# A minibinder at the surface of an ASCH domain

The target was an ASCH domain-containing protein from the TACK group.

Target sequence: MQKKLKFKGKYKEALISGRKKTTLRLSTELKPGDIVILEAGEEELGEAVIERVLDIRIEELTDKHAAEDGFSSKAELLRELKSIYGSSVLREGTRLKLIKFELRKGEVGEK

Starting binder: MSIFEEFFRELLTDPDFRERALLDLAEGFRRYARARGEPVPGEWSREEREAFRKFTAQQLDDALGAV

Backbone model:
């Protein structure tokens, strides 16, 4: 059974456009080379290849990480992380899994 | 509904509970069960605590739709 990587529906356009090419998770069994189905809300977007899985500490996040995750700034990314996991996730030394992926676009509607 | 399912529902619905439980998910679950009069198994091994943490964290990421 192929694994799914699930996202809130609000990330759909960013995922499809390639603006969002990473996600931050508490834990993952995914490894580079894995193929997953991306799902935003209840909609399957297609297959993606996992390119990298890195451990990253919360204090190592930058505006560039935020941009690749689909946010306008580090502050916005951290605000969303706090909203989901609570303020404890923002403690120095907290580790997250940074998962980089590439959505396979099957010749559909690219501009 | 099992005591784990009740615990997990609380994780999903109460951000303050979630924040505290995420400090140590295994201990958070044991405390939750004890407070509700449920039998709590003896001290979990390091391996059991980590397996519980990984499973619960993954389920939580899937349910909350991480960033």
């Amino acid at each position: 059974m192929q694994k799914k990587l699930k996202f809130k529906g609000k990330y759909k356009e960013a995922l499809i456009s390639g603006r969002k090419k990473t996600t931050l998770r508490l834990s993952t069994e995914l490894k580079p080379g894995d193929i997953v189905i991306l799902e935003a809300g209840e909609e399957e977007l297609g297959e993606a290849v996992i390119e990298r899985v890195l451990d990253i500490r919360i204090e190592e996040l930058t505006d560039k990480h935020a941009a690749e995750d689909g946010f306008s700034s580090k502050a916005e990314l951290l605000r969303e992380l706090k909203s989901i996991y609570g303020s404890s996730v923002l403690r120095e030394g907290t580790r997250l899994k940074l998962i980089k992926f590439e959505l396979r676009k099957g010749e559909v509607g690219e501009k | 509904m099992s005591i784990f399912e009740e615990f997990f529902r609380e994780l999903l619905t109460d951000p303050d509970f979630r924040e505290r439980a995420l400090l140590d998910l295994a201990e958070g679950f044991r405390r939750y069960a004890r407070a509700r009069g449920e039998p709590v198994p003896g001290e979990w091994s390091r391996e059991e605590r980590e397996a519980f943490r990984k499973f619960t964290a993954q389920q939580l990421d899937d349910a909350l739709g991480a960033v």

All structures and outcomes here are computed predictions, untested by experiment.

## Helix 4 and the target's L26–E29 loop

In the predictions, the binder substitution A57E appeared to boost binding. The alanine, in helix 4, had rested against target L26. Glutamate kept that contact and added a hydrogen bond to target S27, which a methyl group cannot make and which may explain the gain. Binder Q58 also met target S27, while binder E19 stopped packing against target S87. This variant became the running best.

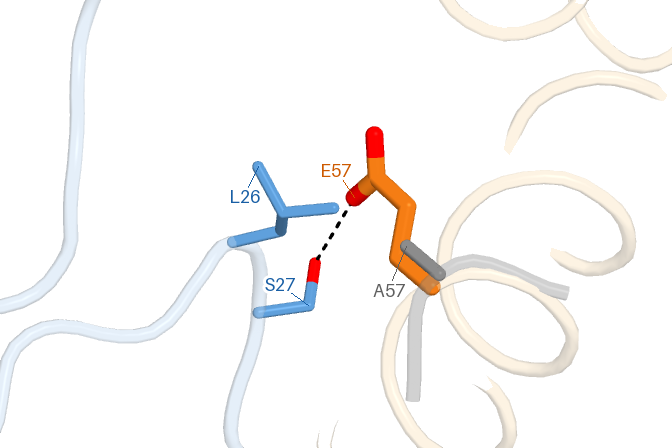
A57E beside target L26 and S27, with the old side chain gray, the new one orange and target residues blue. These views use one predicted model apiece and draw its polar contacts as dashes; the description keeps to bonds found in a majority of the models.

L22F+D62Y was predicted to strongly disfavor complex formation and was dropped. Binder L22, in helix 2, had lain against target L26 and Y85, and binder D62 had formed a salt bridge with target R25. No reliable binding arrangement emerged. Crowding by phenylalanine or loss of the charge pair could have been responsible.

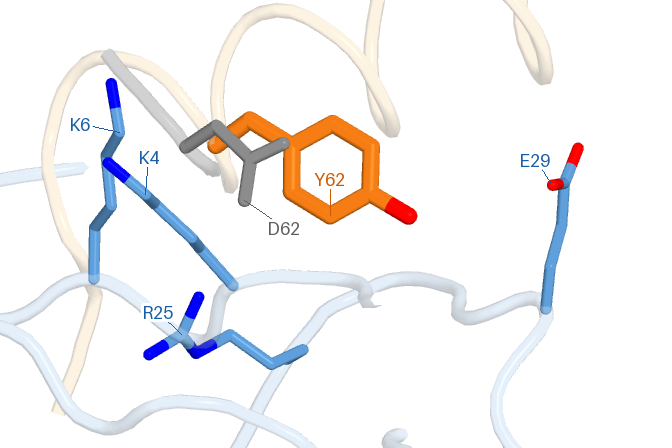
D62Y with target K4, K6, R25 and E29.

## The binder's tail and the adjoining helix

Under Q58L+V67I, interaction with the target was expected to be disfavored, and the running best stood. The terminal valine had nestled among target L24, F71, L77, E80 and L81. Isoleucine kept these neighbors, reached target Y11 and I84, and hydrogen-bonded through its backbone to T23 as well as K20. Binder L58 added target E29, while binder D62 switched its salt bridge from target R25 to K6. Broader contact thus brought no advantage, for reasons the contacts left unclear.

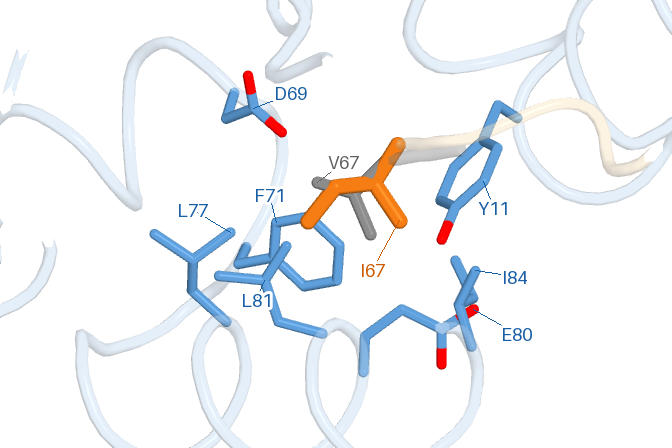
V67I among target Y11, F71, L77, E80, L81 and I84.

As modelled, K54R+A66E appeared to compromise binding severely and was discarded. Binder K54 had only grazed target S27 and E29, whereas A66, in the binder's tail, had sat against target R25. The variant could not be placed with confidence. Glutamate might seem a natural partner for arginine, but the site may have lacked room for it, and K54R could also have contributed.

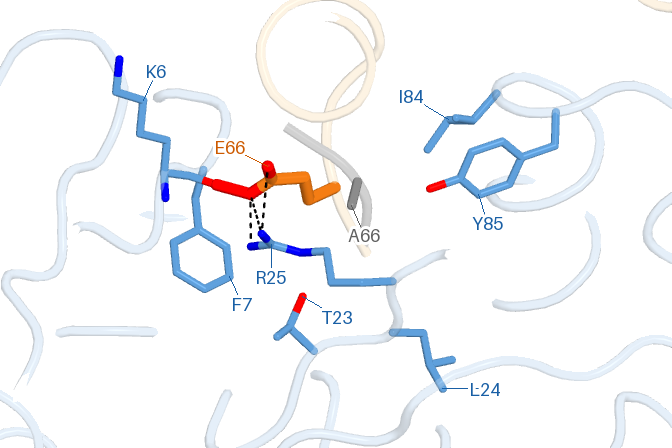
A66E with target K6, F7, T23, L24, R25, I84 and Y85.

D61N+A66S likely disfavored complex formation, by a large computed margin, and was not kept. Binder D61 had lain against target R25 and L26, hydrogen-bonding to Y85 and the backbone of L26 and S27. No dependable complex remained. Asparagine removes the charge and replaces an acceptor oxygen with a donor group, which could have upset this network, though the serine's effect was not separable.

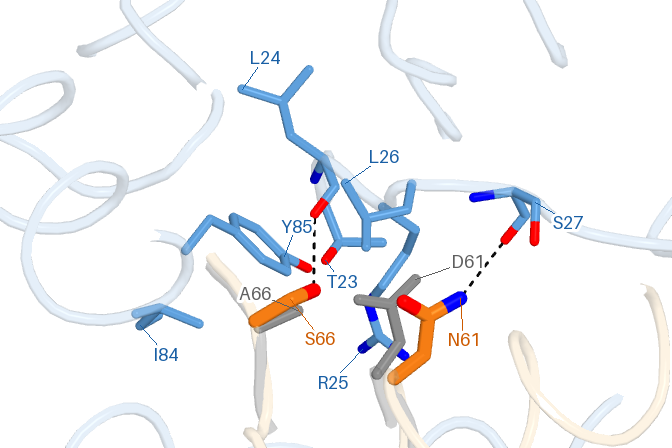
D61N+A66S with target T23 through S27, I84 and Y85.

With Q58R+Q59E, interaction was predicted to be favored, and both substitutions entered the running best. Binder Q58 had touched target S27 and T28, and arginine extended this to E29, whose negative charge may have suited it. Binder position 59 made no lasting target contact before or after, although an indirect contribution remained possible.

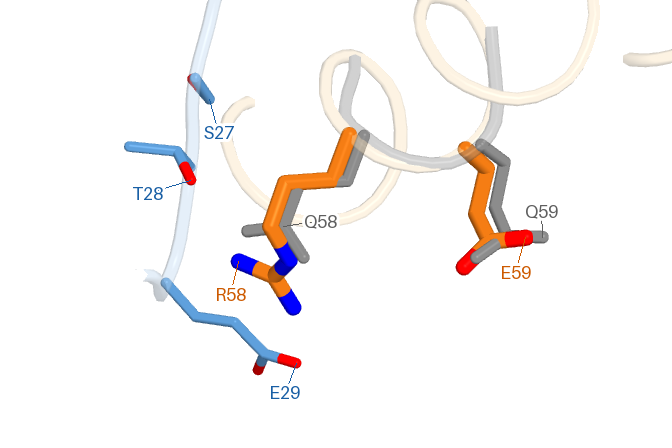
Q58R+Q59E with target S27, T28 and E29.

R58L+D61M appeared to weaken predicted binding greatly and was set aside. It removed the arginine lying along target S27, T28 and E29, and the aspartate bonded to target Y85 and the L26 backbone. No convincing placement was found. Methionine cannot reproduce those hydrogen bonds, making it a plausible, though unisolated, cause.

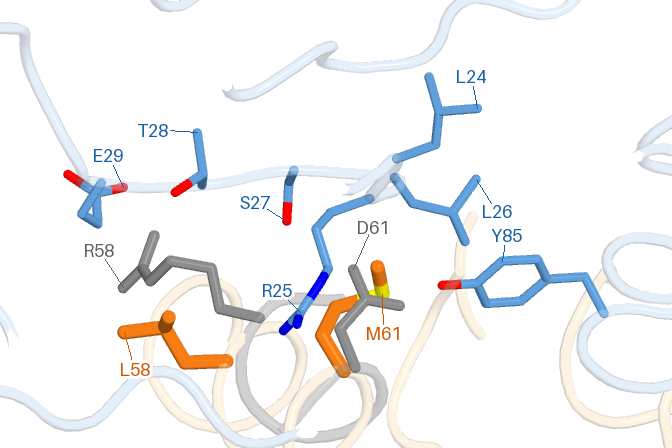
R58L+D61M with target L24 through E29 and Y85.

## Around target I84–S88 and the neighboring loop

E19A was computed to disfavor complex formation sharply, so the glutamate stayed. From binder helix 2, it had contacted target G86 and S88 and hydrogen-bonded to the S87 side chain and the backbone of S87 and S88. Alanine merely brushed target Y85 and S88. This lone substitution suggested that the carboxylate anchored helix 2 by accepting hydrogen bonds from the target's serines.

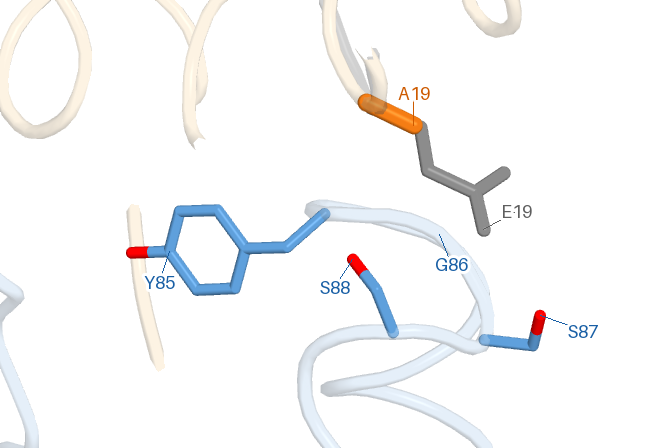
E19A beside target Y85, G86, S87 and S88.

Under R18K+D61E, the modelled interaction was heavily disfavored, and the running best held. Binder R18 had hydrogen-bonded to the backbone of target I84, and binder D61 to target L26 and Y85. The variant had no well-defined position on the target. Since both charges were conserved, side-chain length or shape probably mattered at one or both sites.

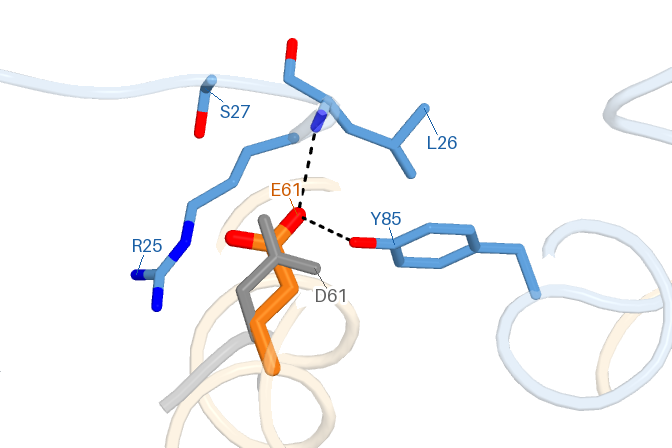
D61E with target R25, L26, S27 and Y85.

By prediction, R18H+E57R appeared to compromise binding badly and was rejected. It replaced the binder residues that hydrogen-bonded to target I84 and S27, and no trustworthy complex resulted. Histidine may have been too short to reach the I84 backbone, while arginine reversed the charge beside S27.

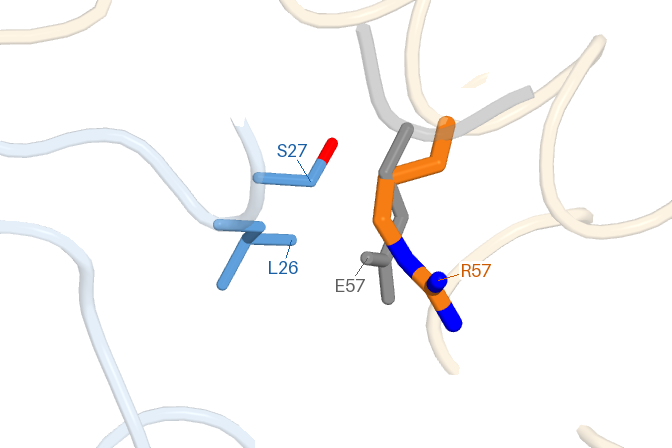
E57R beside target L26 and S27.

L60Q was predicted to leave complex formation far less favorable, so leucine was retained. Binder L60, in helix 4, had made no persistent target contact, yet the variant lacked a reliable binding mode. Direct contacts did not explain this. A polar side chain may have disturbed the binder's own hydrophobic packing.

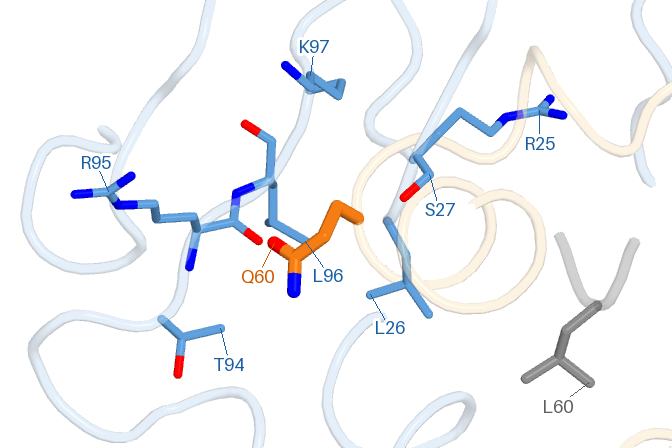
L60Q laid onto the earlier design's pose, with target R25 through S27 and T94 through K97.

With L22H+R53E, interaction was expected to be strongly disfavored, and neither substitution was kept. Binder L22 had leaned on target Y85, and binder R53 had skimmed target S27. The new complex was too uncertain to interpret. Histidine may have been a poor substitute for an aliphatic contact, or the charge reversal may have been costly.

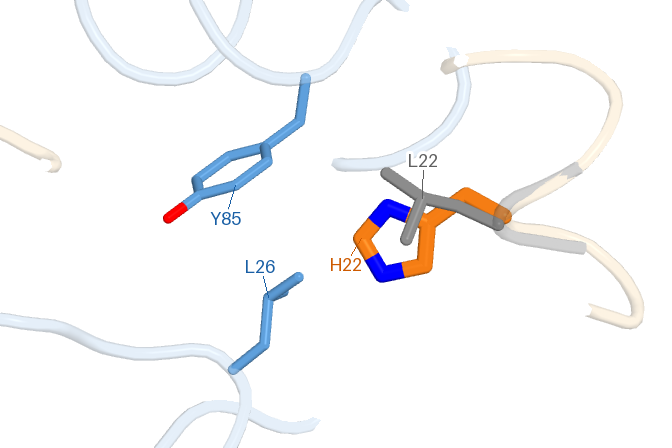
L22H laid onto the earlier design's pose, with target L26 and Y85.

## Along helix 4, from target I84 to E29

L64W+A66W appeared to impair modelled binding severely and was dropped. Binder L64 had rested on target I84, and binder A66 on target R25. With both tryptophans present, no credible arrangement emerged, perhaps because one or both bulky rings exceeded the available space.

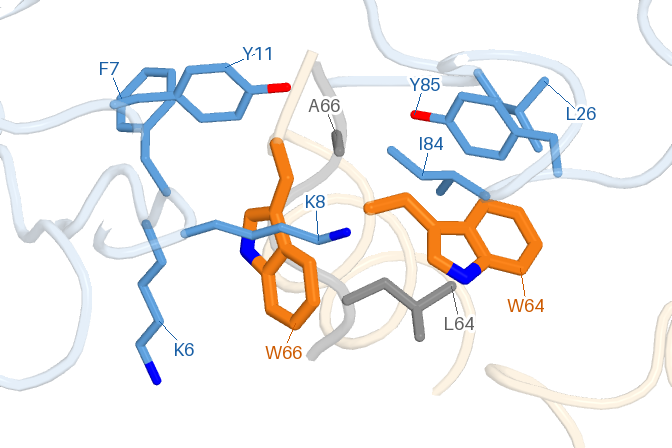
L64W+A66W with target K6, F7, K8, Y11, L26, I84 and Y85.

R53A+L64I likely disfavored complex formation, with a large predicted loss, and the running best stood. Isoleucine still met target I84, but alanine gave up the faint contact of binder R53 with target S27, and binder E57 lost its hydrogen bond to that serine. R53 may have helped orient E57 from one helical turn away, or the β-branched isoleucine may have strained the helix.

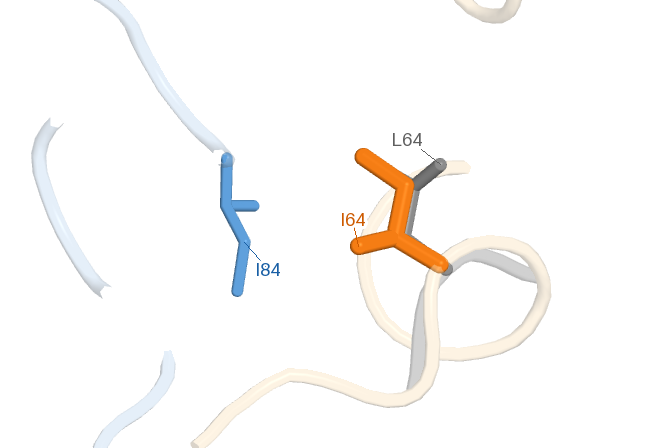
L64I beside target I84.

Under K54L+E57V, the computed interaction was greatly disfavored, and the variant was discarded. Binder K54 had scarcely reached target S27, while binder E57 had hydrogen-bonded to it and touched target L26. No secure placement remained. Valine cannot supply that bond and suits helices poorly, although losing the lysine could also have mattered.

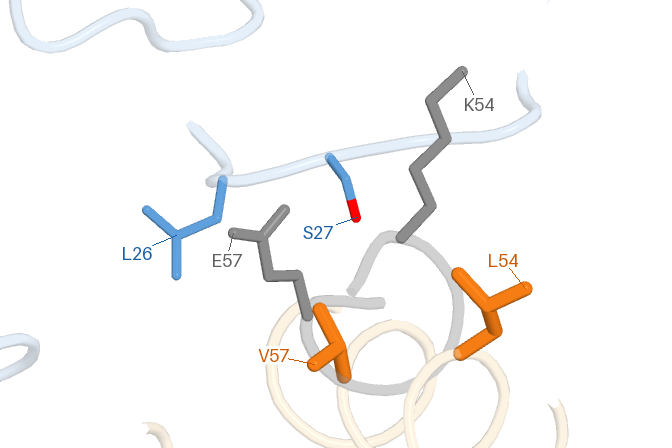
K54L+E57V with target L26 and S27.

In the predictions, R18D+L64Y appeared to weaken binding drastically and was not adopted. Both original residues had engaged target I84, arginine through a hydrogen bond to its backbone and leucine through packing. The variant's position was unresolved. Aspartate cannot ordinarily donate to a backbone carbonyl, and tyrosine may have been too large.

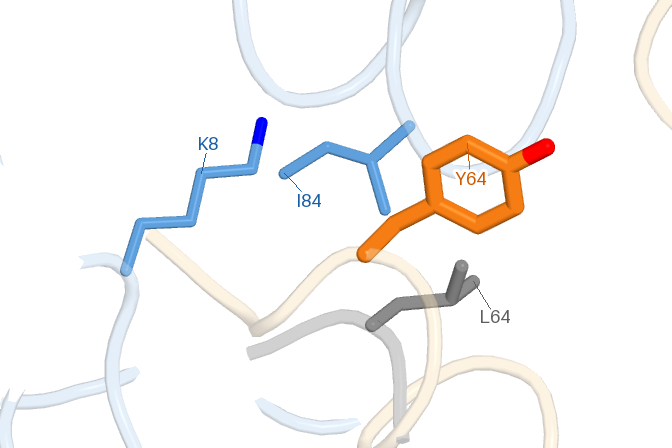
L64Y with target K8 and I84.

L12I+R58I was predicted to strongly favor complex formation and became the running best. Binder position 12, in helix 1, had no consistent target contact with either side chain. Binder I58 lay along target S27, T28 and E29, just as arginine had, so these contacts did not explain the gain. A closer fit to the loop or better packing within the binder was possible, but neither substitution could be credited alone.

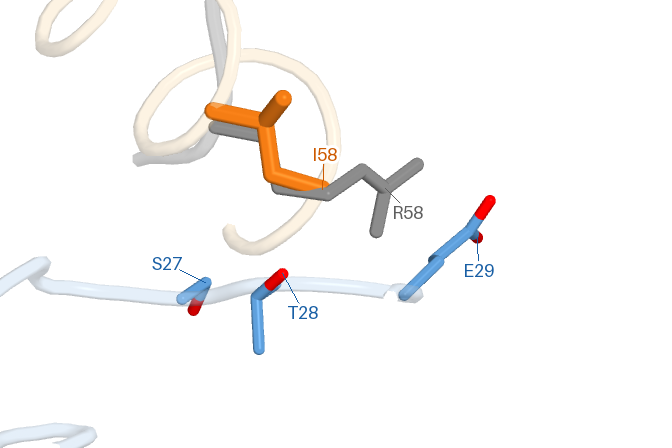
R58I beside target S27, T28 and E29.

## The whole interface

The overall best design carried L12I+A57E+Q58I+Q59E relative to the start. It was predicted to bind far better than the starting binder, and its interface was modelled with confidence.

Final binder: MSIFEEFFRELITDPDFRERALLDLAEGFRRYARARGEPVPGEWSREEREAFRKFTEIELDDALGAV

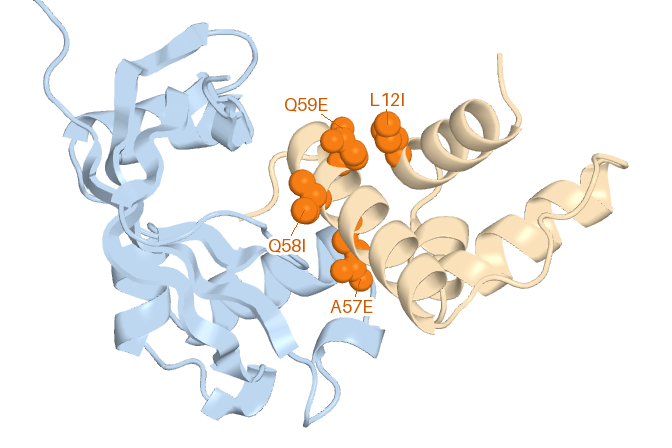
The final complex, with the target pale blue, the binder pale orange and the side chains that differ from the start as orange spheres.

The predictions favored a binder with precisely placed polar groups. The clearest case was glutamate at binder position 19, hydrogen-bonded to target S87 and S88. Paired substitutions also supported aspartate at 61 for target L26 and Y85, arginine at 18 for the target I84 backbone, and aspartate at 62 for target R25. Glutamate was preferred to alanine at 57, and in the final design both it and binder R53 hydrogen-bonded to target S27.

Around these groups, the predictions favored modest nonpolar side chains: binder L22 against target L26 and Y85, binder A66 against target R25, and binder V67 in the largely hydrophobic pocket around target L24, F71, L77 and L81. Binder position 58 covered target S27 through E29 with isoleucine and needed no positive charge. The leucines at binder positions 60 and 64 were best retained.

The changes to avoid were trimming E19 to alanine and making L60 polar, and, less certainly because they came in pairs, placing aromatic rings at binder positions 22, 62, 64 or 66, or replacing R18 or D61 even conservatively.